Replacements in an antibody Fv modelled against an HTH merR-type protein

The target was an HTH merR-type domain-containing protein from Actinomycetota.

Target sequence (residues cited without a prefix): MEAGRYLFKVGNQLQKSGEPQGEVVMDYSKNVELLEPIDLSEHLDKVELYLGQVCQIAGISKMQLDYWTNKAQIPTKGKKQRIYDIDALETVMLIKQAKDKGLNLGAAIDAARRFREAGVKTPA

Starting Fv (heavy chain H: and light chain L:, each numbered sequentially): VH: DVKLVESGGGLVKLGGSLKLSCAASGFTFIKYSMSWVRQTPEKRLELVAVIYFYDIGTYYPDTVKGRFTISRDNAQNTLYLQMSSLKSEDTALYYCARSNLSLGAAIDYWGQGTTLTVSS VL: DVVMTQTPLSLPVSLGDQASISCRSSQSLLSKRGNTYLHWYLQKPGQSPKLLIYKVSNRASGVPDRFSGSGSGTDFTLKISRVEAEDLGVYFCSQALKLPYTFGGGTKLEIK

Here is the predicted structure of the unmutated complex.
Amino acid sequence: MEAGRYLFKVGNQLQKSGEPQGEVVMDYSKNVELLEPIDLSEHLDKVELYLGQVCQIAGISKMQLDYWTNKAQIPTKGKKQRIYDIDALETVMLIKQAKDKGLNLGAAIDAARRFREAGVKTPA
Amino acid sequence: DVKLVESGGGLVKLGGSLKLSCAASGFTFIKYSMSWVRQTPEKRLELVAVIYFYDIGTYYPDTVKGRFTISRDNAQNTLYLQMSSLKSEDTALYYCARSNLSLGAAIDYWGQGTTLTVSS
Amino acid sequence: DVVMTQTPLSLPVSLGDQASISCRSSQSLLSKRGNTYLHWYLQKPGQSPKLLIYKVSNRASGVPDRFSGSGSGTDFTLKISRVEAEDLGVYFCSQALKLPYTFGGGTKLEIK
């Protein structure tokens, strides 16, 4: 909790202070608006990707992907090599989008998680 | 400056085989899903095959599954369609197509097409 | 497969008219993530199809603002506010939610 993200906003959005404060609440409500759908096909749900493939697709280093996977608690399979499914890939790509828009990693993970939760509603 | 140029069409007998090619330029080839879409003599458009970005998967509708194979050479920026066991209903104009996932998998570029005619 | 039904099949117009083309899908094109995967293509005479509108209402690059798309669920409309000669050809709607991606039968926009 105390390792929360710290962000100064440029433009019309006010952002956080640098430390946990009892009264100051980070406004995450607009971070989800920075994200765009990736529109992966449902039939890709059988795809299994290794760390190097995810790194190539998302344009991040292996060190970054390992750190993001642990920090975001992204579900993976495998003992020696992590195996990412299409939902895990989507999460990594959303985090990358948020990072590219200037969010720190904690805010990026939260934005990606919220974006996926808002979009993962089963139709009737 | 995106360009897709199909080649390899022609006249083939029933049950025959043919390989189509599509030369791609003007974009980072591996980053895009590619597909083949055909236009029948009745002018209907039909998806034939898809190869997804970074080659993470392929798709074939039941009408061609087991007879057609989509592939690509990322070093040569070339998309292929290997067709076998050809039927009269495979007669069509075959388009190379680039899909853009950011656009909802819309086909944002089409080639000029290459014609396959399957004769009895 | 998702069936895409276009009406009318042929739409004769005079230059400067407004044109309206309907597309209906046999099932909702709304994804679990809130996007609607309905696209429009124009095939001009002697040419390959070109993307006109993606995800219902977004104009592709270089498409004039006289083209607009609307609709939701299963019922979609393409409108051309003032038809120009370069707009003539066959319009196809398409869905990209369920594989195989499918196309409507086309609407031919032609001069009266």
């Amino acid at each position: 909790m105390e390792a929360g993200r710290y962000l100064f906003k440029v433009g019309n959005q006010l952002q956080k202070s640098g430390e946990p404060q009892g009264e100051v609440v980070m406004d995450y409500s607009k971070n989800v608006e920075l994200l765009e759908p990736i529109d992966l096909s449902e039939h890709l749900d059988k795809v299994e990707l290794y760390l190097g493939q995810v790194c190539q697709i998302a344009g991040i280093s292996k060190m970054q992907l390992d750190y993001w996977t642990n920090k975001a608690q992204i579900p993976t399979k495998g003992k020696k090599q992590r195996i990412y499914d299409i939902d895990a890939l989507e999460t990594v790509m959303l985090i990358k989008q948020a990072k590219d828009k200037g969010l720190n990693l904690g805010a990026a993970i939260d934005a990606a998680r919220r974006f996926r939760e808002a979009g993962v509603k089963t139709p009737a | 400056d995106v360009k897709l140029v199909e080649s390899g069409g022609g006249l083939v007998k029933l049950g025959g085989s043919l390989k189509l090619s599509c030369a791609a330029s003007g974009f980072t080839f591996i980053k895009y899903s590619m597909s083949w879409v055909r236009q029948t003599p009745e002018k209907r458009l039909e998806l034939v095959a898809v190869i997804y970005f970074y080659d993470i998967g392929t798709y074939y509708p039941d009408t061609v599954k087991g007879r057609f194979t989509i592939s690509r050479d990322n070093a040569q920026n070339t998309l292929y369609l290997q067709m076998s066991s050809l039927k009269s209903e495979d007669t069509a104009l075959y388009y190379c197509a680039r899909s853009n996932l950011s656009l909802g998998a819309a086909i944002d570029y089409w080639g000029q097409g290459t014609t396959l005619t399957v004769s009895s | 497969d998702v069936v895409m039904t276009q009406t009318p099949l042929s739409l004769p117009v005079s230059l400067g008219d407004q044109a309206s083309i309907s597309c209906r899908s046999s099932q909702s094109l709304l994804s679990k993530r809130g996007n609607t995967y309905l696209h429009w293509y124009l095939q001009k005479p002697g040419q390959s199809p070109k993307l006109l509108i993606y995800k219902v209402s977004n104009r592709a690059s270089g498409v004039p603002d006289r083209f607009s798309g609307s609709g939701s669920g299963t019922d979609f409309t393409l409108k051309i506010s003032r038809v120009e000669a370069e707009d003539l050809g066959v319009y196809f709607c398409s869905q990209a939610l369920k594989l195989p991606y499918t196309f409507g039968g086309g609407t031919k926009l032609e001069i009266k």

All structures, and every gain, loss or lack of change described here, were computed rather than measured.

(1) L:K32D was predicted to bind far more weakly than the starting design, which remained the parent sequence. L:Lys32, in CDR-L1, had only grazed Gly119, Val120 and Lys121, and the variant could not be placed reliably on the target. Such faint contacts did not explain the size of the loss. The charge reversal may have mattered because the adjacent L:Arg33 paired with an acidic patch, Asp87 and Glu90.

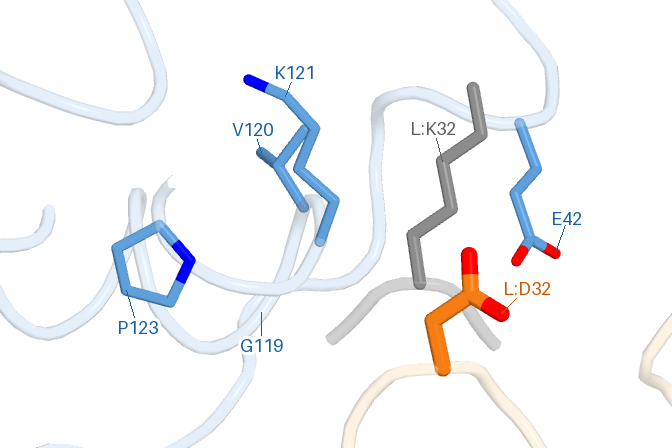
L:K32D is shown with the old side chain in gray, the new one in orange, and target residues, including Glu42, Gly119, Val120 and Lys121, in blue. These views use one predicted model apiece and draw its polar contacts as dashes; the description keeps to bonds found in a majority of the models.

(2) L:R33Y/L:Y101I was expected to hurt severely and was dropped. L:Arg33 had formed salt bridges with Asp87 and Glu90 and had lain against Gly119, with a hydrogen bond between their backbones, although it also sat near the positive Arg116. L:Tyr101, in CDR-L3, had no persistent contact. No dependable complex emerged. Tyrosine cannot form salt bridges, which suggested a cause, but the two replacements were not separated.

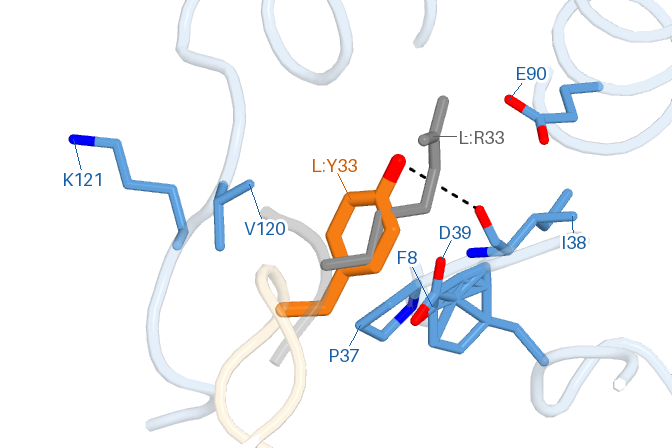
L:R33Y is shown with target residues including Pro37, Asp39, Glu90 and Val120.

(3) H:Y52G/H:N100D was computed to be strongly unfavorable, and the parent sequence was kept. The ring of H:Tyr52, in CDR-H2, had rested on Leu44, whereas H:Asn100, in CDR-H3, did not engage the target steadily. The variant's position was uncertain. Glycine would leave Leu44 without that nonpolar partner and could loosen the CDR, though the added negative charge may also have contributed.

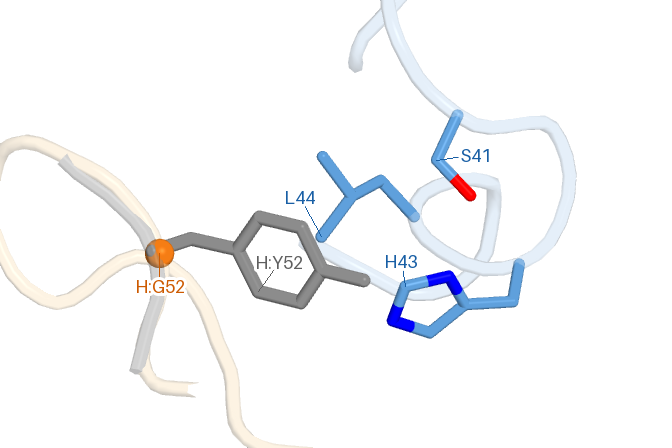
H:Y52G, superposed on the parent complex, is shown with Ser41, His43 and Leu44 of the target.

(4) H:L101K/L:N35D was expected to be a much weaker binder and was not retained. H:Leu101, in CDR-H3, had brushed Ile38, Asp39 and Leu40, and L:Asn35, in CDR-L1, had brushed Pro37 and Asp39. Modelling gave no trustworthy new contacts. A long, charged lysine beside Ile38 and Leu40 or an aspartate facing Asp39 could have been costly, and this variant could not distinguish them.

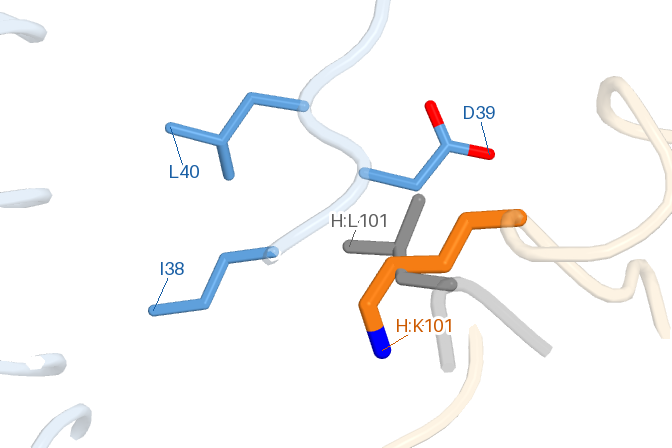
H:L101K is shown beside Ile38, Asp39 and Leu40 of the target.

(5) With H:F53I/L:Y101W, binding was predicted to be weaker, and the parent sequence stood. H:Phe53, in CDR-H2, had made a hydrophobic contact with Leu40, while L:Tyr101 had no regular partner. The variant did not settle into a reliable binding mode. The shorter, branched isoleucine may have covered Leu40 less well than a flat ring, or the bulkier tryptophan may have crowded its surroundings.

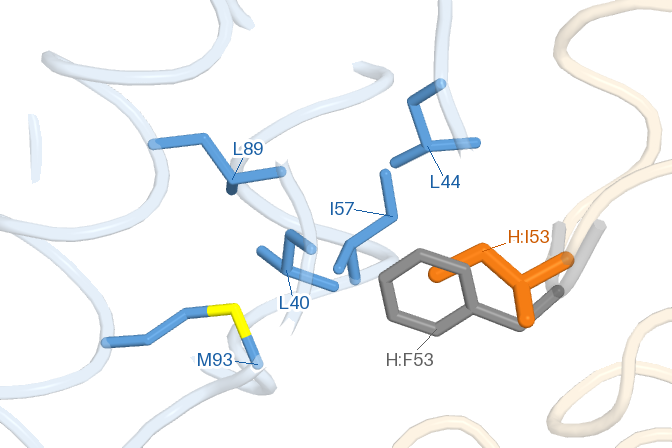
H:F53I is shown with target residues including Leu40, Leu44 and Ile57.

(6) H:I56F/L:Y37D/L:K55Y was expected to hurt greatly and was discarded. H:Ile56, in CDR-H2, had nestled against Leu44 and Leu49. Asp39 had received a light touch from L:Tyr37 in CDR-L1 and a salt bridge from L:Lys55 in CDR-L2. The new complex was poorly defined. Removing a positive charge and adding a negative one near Asp39 plausibly disfavored it, but a poor fit of phenylalanine against the leucines was also possible.

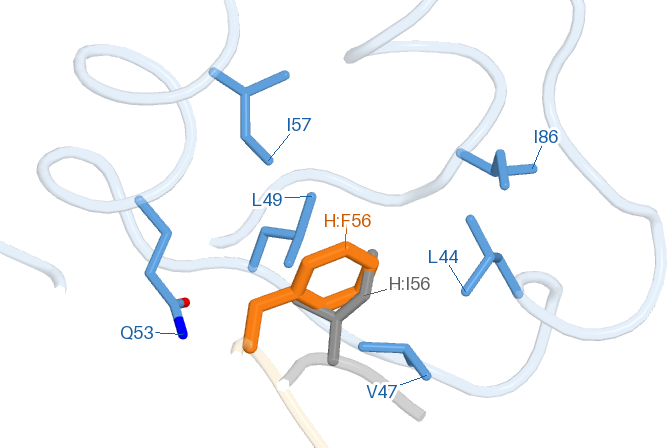
H:I56F is shown with target residues including Leu44, Val47 and Leu49.

(7) H:A106S/L:R33N was predicted to bind much more weakly, so the starting design continued as the parent sequence. H:Ala106, in CDR-H3, had no lasting target contact, and the variant could not be positioned with confidence. Asparagine lacks the reach and charge with which L:Arg33 had engaged Asp87 and Glu90. This made it the likelier cause, although an indirect effect of the serine was not excluded.

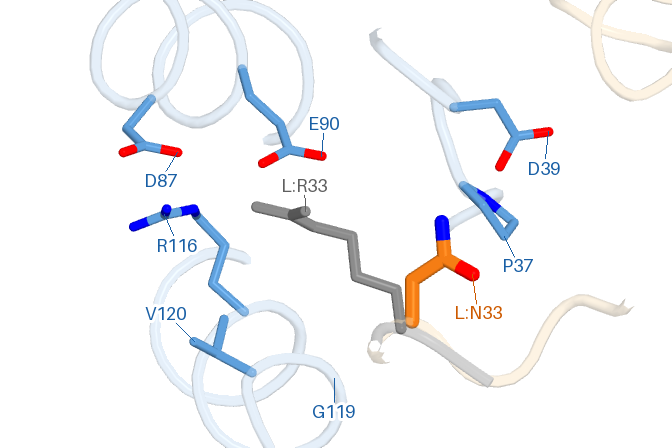
L:R33N, superposed on the parent complex, is shown with target residues including Asp87, Glu90, Arg116 and Gly119.

(8) H:L103I was computed to be essentially neutral and was not carried forward. Neither leucine nor isoleucine at this CDR-H3 position made steady contact with the target, consistent with tolerance of a similar side chain. Elsewhere, L:Tyr101 came to rest against His43, without an evident benefit.

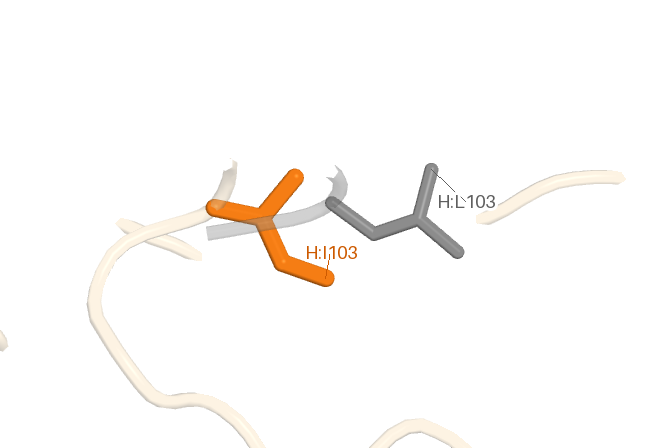
H:L103I is shown alone, with no target residue near enough to be drawn.

(9) H:G57K/H:A105L was predicted to bind more tightly and became the parent sequence. Neither original residue had engaged the target consistently. H:Lys57, in CDR-H2, now hydrogen-bonded to the backbone of His43 and lay along Leu44 and Val47, while H:Leu105, in CDR-H3, pressed against His43. Lysine probably suited this target loop because it combines a nonpolar stem with a hydrogen-bonding tip.

The Fv also shifted. H:Phe53 reached Leu44, H:Ile56 reached Val47 and H:Tyr54 gained a hydrogen bond to the Gln56 backbone, while L:Arg33 no longer rested on Gly119. The gain could not be assigned to either replacement alone.

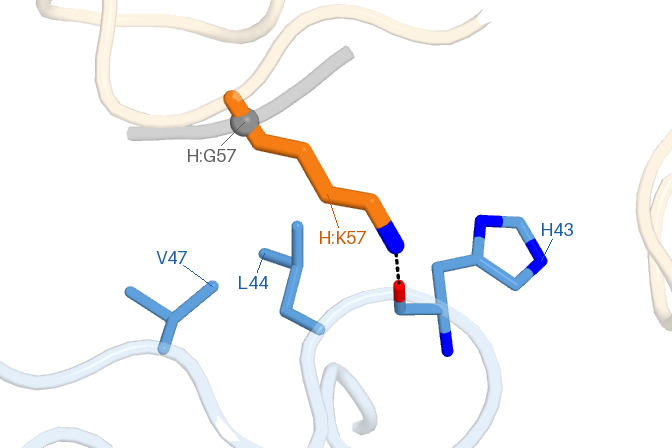
H:G57K is shown with His43, Leu44 and Val47 of the target.

(10) L:G34D was expected to make little difference, and the parent sequence was unchanged. This CDR-L1 position had no persistent target contact as either glycine or aspartate. The added charge was presumably tolerated because it had nothing close to attract or repel.

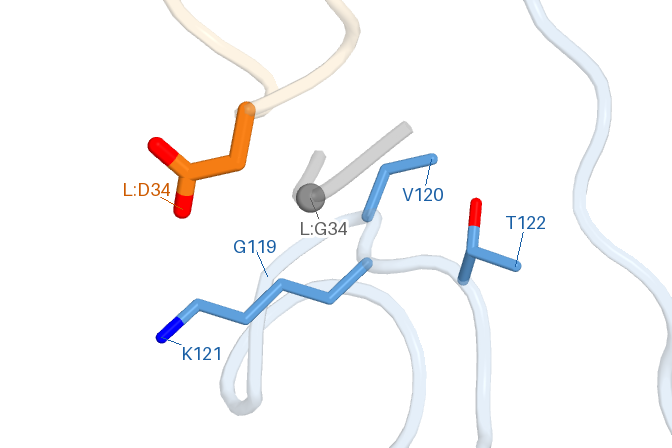
L:G34D is shown with Gly119, Val120, Lys121 and Thr122 of the target.

(11) H:L105T/L:R33S was computed to be highly unfavorable and was set aside. In the parent sequence, H:Leu105 had covered part of His43, and L:Arg33 had lain against Asp39 and formed a salt bridge with Glu90, still near Arg116. No reliable arrangement was found for the variant. Both new side chains were smaller and neutral, so lost packing, lost charge pairing or both could have been responsible.

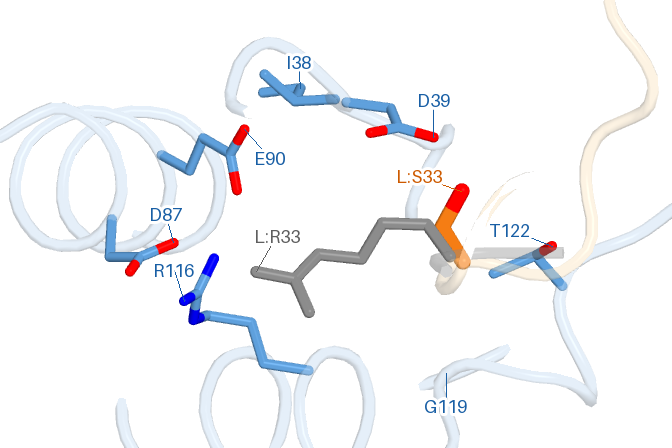
L:R33S, superposed on the parent complex, is shown with target residues including Asp39, Asp87, Glu90 and Arg116.

(12) H:Y52L was expected to be a far weaker binder and was not adopted. By this stage H:Tyr52 hydrogen-bonded to His43 and lay against both His43 and Leu44. With leucine, the placement of the Fv became uncertain. This single replacement suggested that a hydrophobic side chain was not enough and that the ring, its hydroxyl or both were needed, in keeping with the glycine in variant 3.

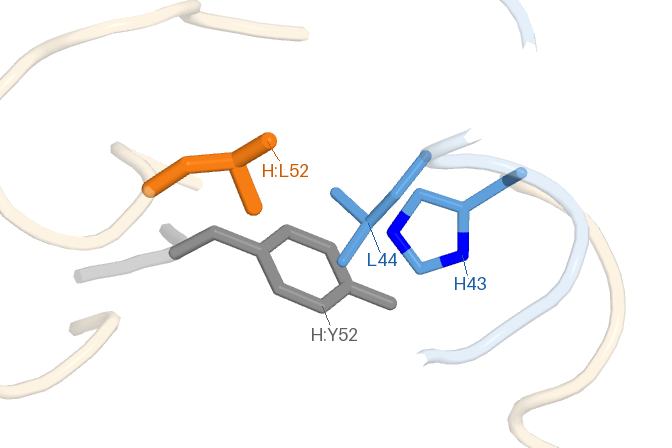
H:Y52L is shown beside His43 and Leu44 of the target.

(13) For H:L105K/L:R33N/L:K98Q, much weaker binding was predicted, and the parent sequence was retained. The replacements affected the contact of H:Leu105 with His43, the pairing of L:Arg33 with Glu90, and a salt bridge from L:Lys98, in CDR-L3, to Glu42. The resulting complex was too uncertain to interpret. Neutral amides probably substituted poorly for the positive charges. Every variant lacking L:Arg33 had fared badly, although each carried another replacement as well.

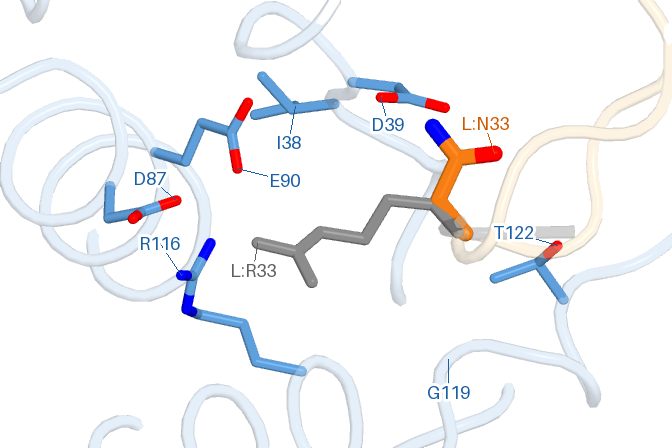
L:R33N, superposed on the parent complex, is shown with target residues including Ile38, Asp39, Asp87 and Glu90.

(14) H:L101N was expected to help and was taken into the parent sequence. H:Leu101 had by now been resting on Leu40, whereas asparagine only skimmed Asp39 and Leu40. Also lost were the contacts of H:Phe53 with Ile57 and L:Tyr37 with Asp39, and the hydrogen bond from H:Tyr54 to the Gln56 backbone. The contacts therefore did not explain the gain. A compact, neutral polar residue may suit this spot better than leucine or the lysine of variant 4.

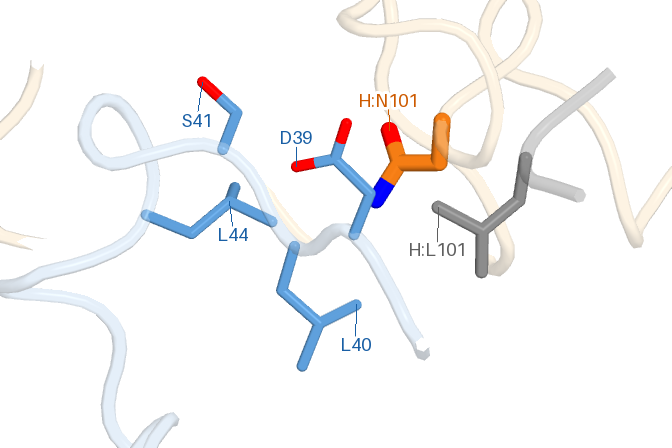
H:L101N is shown with Asp39, Leu40, Ser41 and Leu44 of the target.

(15) H:N100S/L:N35D/L:L97T was computed to be favorable and became the parent sequence. H:Ser100, like the asparagine before it, had no steady target contact. L:Thr97, in CDR-L3, kept the hydrogen bond that the leucine's backbone had made to His43. L:Asp35 replaced a faint contact with Asp39 by a close approach of like charges, which would normally repel. These contacts did not account for the improvement, and no replacement could be credited individually. The result did show that L:N35D, also present in variant 4, was tolerable in this setting.

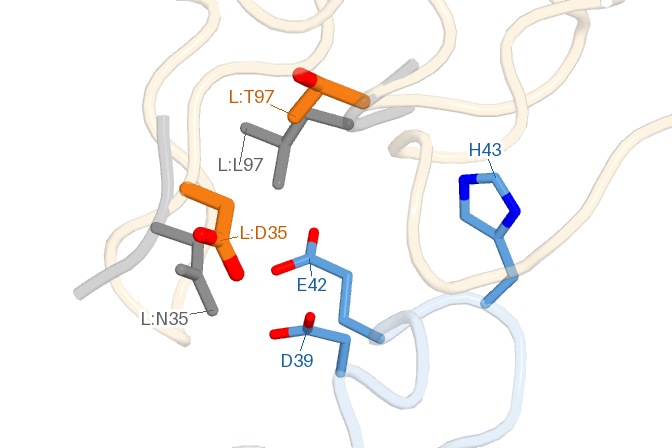
L:L97T and L:N35D are shown with Asp39, Glu42 and His43 of the target.

The best design overall was variant 15, which carried H:G57K/H:N100S/H:L101N/H:A105L/L:N35D/L:L97T. It was predicted to bind far more tightly than the starting design, with a confidently modelled interface.

Final Fv: VH: DVKLVESGGGLVKLGGSLKLSCAASGFTFIKYSMSWVRQTPEKRLELVAVIYFYDIKTYYPDTVKGRFTISRDNAQNTLYLQMSSLKSEDTALYYCARSSNSLGLAIDYWGQGTTLTVSS VL: DVVMTQTPLSLPVSLGDQASISCRSSQSLLSKRGDTYLHWYLQKPGQSPKLLIYKVSNRASGVPDRFSGSGSGTDFTLKISRVEAEDLGVYFCSQATKLPYTFGGGTKLEIK

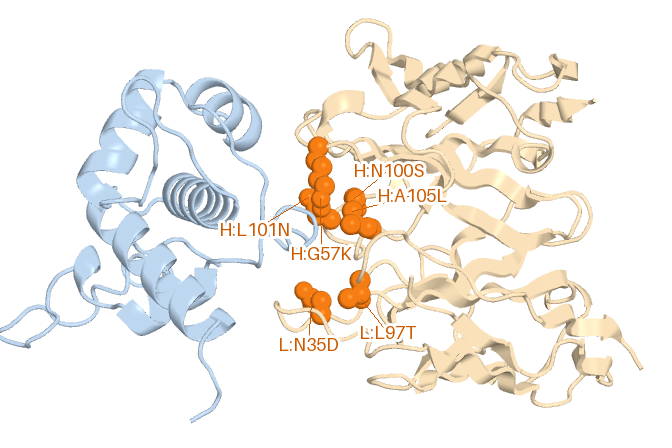
The whole final complex is shown with the target in pale blue, the binder in pale orange, and side chains that differ from the start as orange spheres.

The predictions favored a binder that covered the target's nonpolar residues with CDR-H2, surrounded His43 and met the acidic residues with positive charges. In the final model, H:Tyr52 contacted His43 and Leu44 and hydrogen-bonded to His43, and this position had the most direct support for keeping tyrosine. Aromatic H:Phe53 covered Leu40, H:Tyr54 lay on the helical Gln56 and Ile57, and aliphatic H:Ile56 met Leu44, Val47 and Leu49. The long H:Lys57 spanned Leu44 and Val47 and bonded to the His43 backbone.

From CDR-L3, His43 received backbone hydrogen bonds from L:Ala96 and L:Thr97 and packing from L:Leu99 and L:Tyr101. CDR-L1 was best served by long, basic side chains at positions 32 and 33. L:Lys32 contacted Glu42 and formed a salt bridge with Asp45, while L:Arg33 paired with Asp45, Asp87 and Glu90. At the CDR-H3 edge, the predictions preferred asparagine to leucine at position 101. H:Leu105 arrived as part of a favorable pair, although its contact with His43 was not evident in the final model.

The changes to avoid, according to the predictions, were trading H:Tyr52 for a small or aliphatic residue, reversing the charge of L:Lys32 and, on evidence from combined replacements only, neutralizing L:Arg33. Negative charge was not excluded everywhere, since aspartate was tolerated at light-chain positions 34 and 35.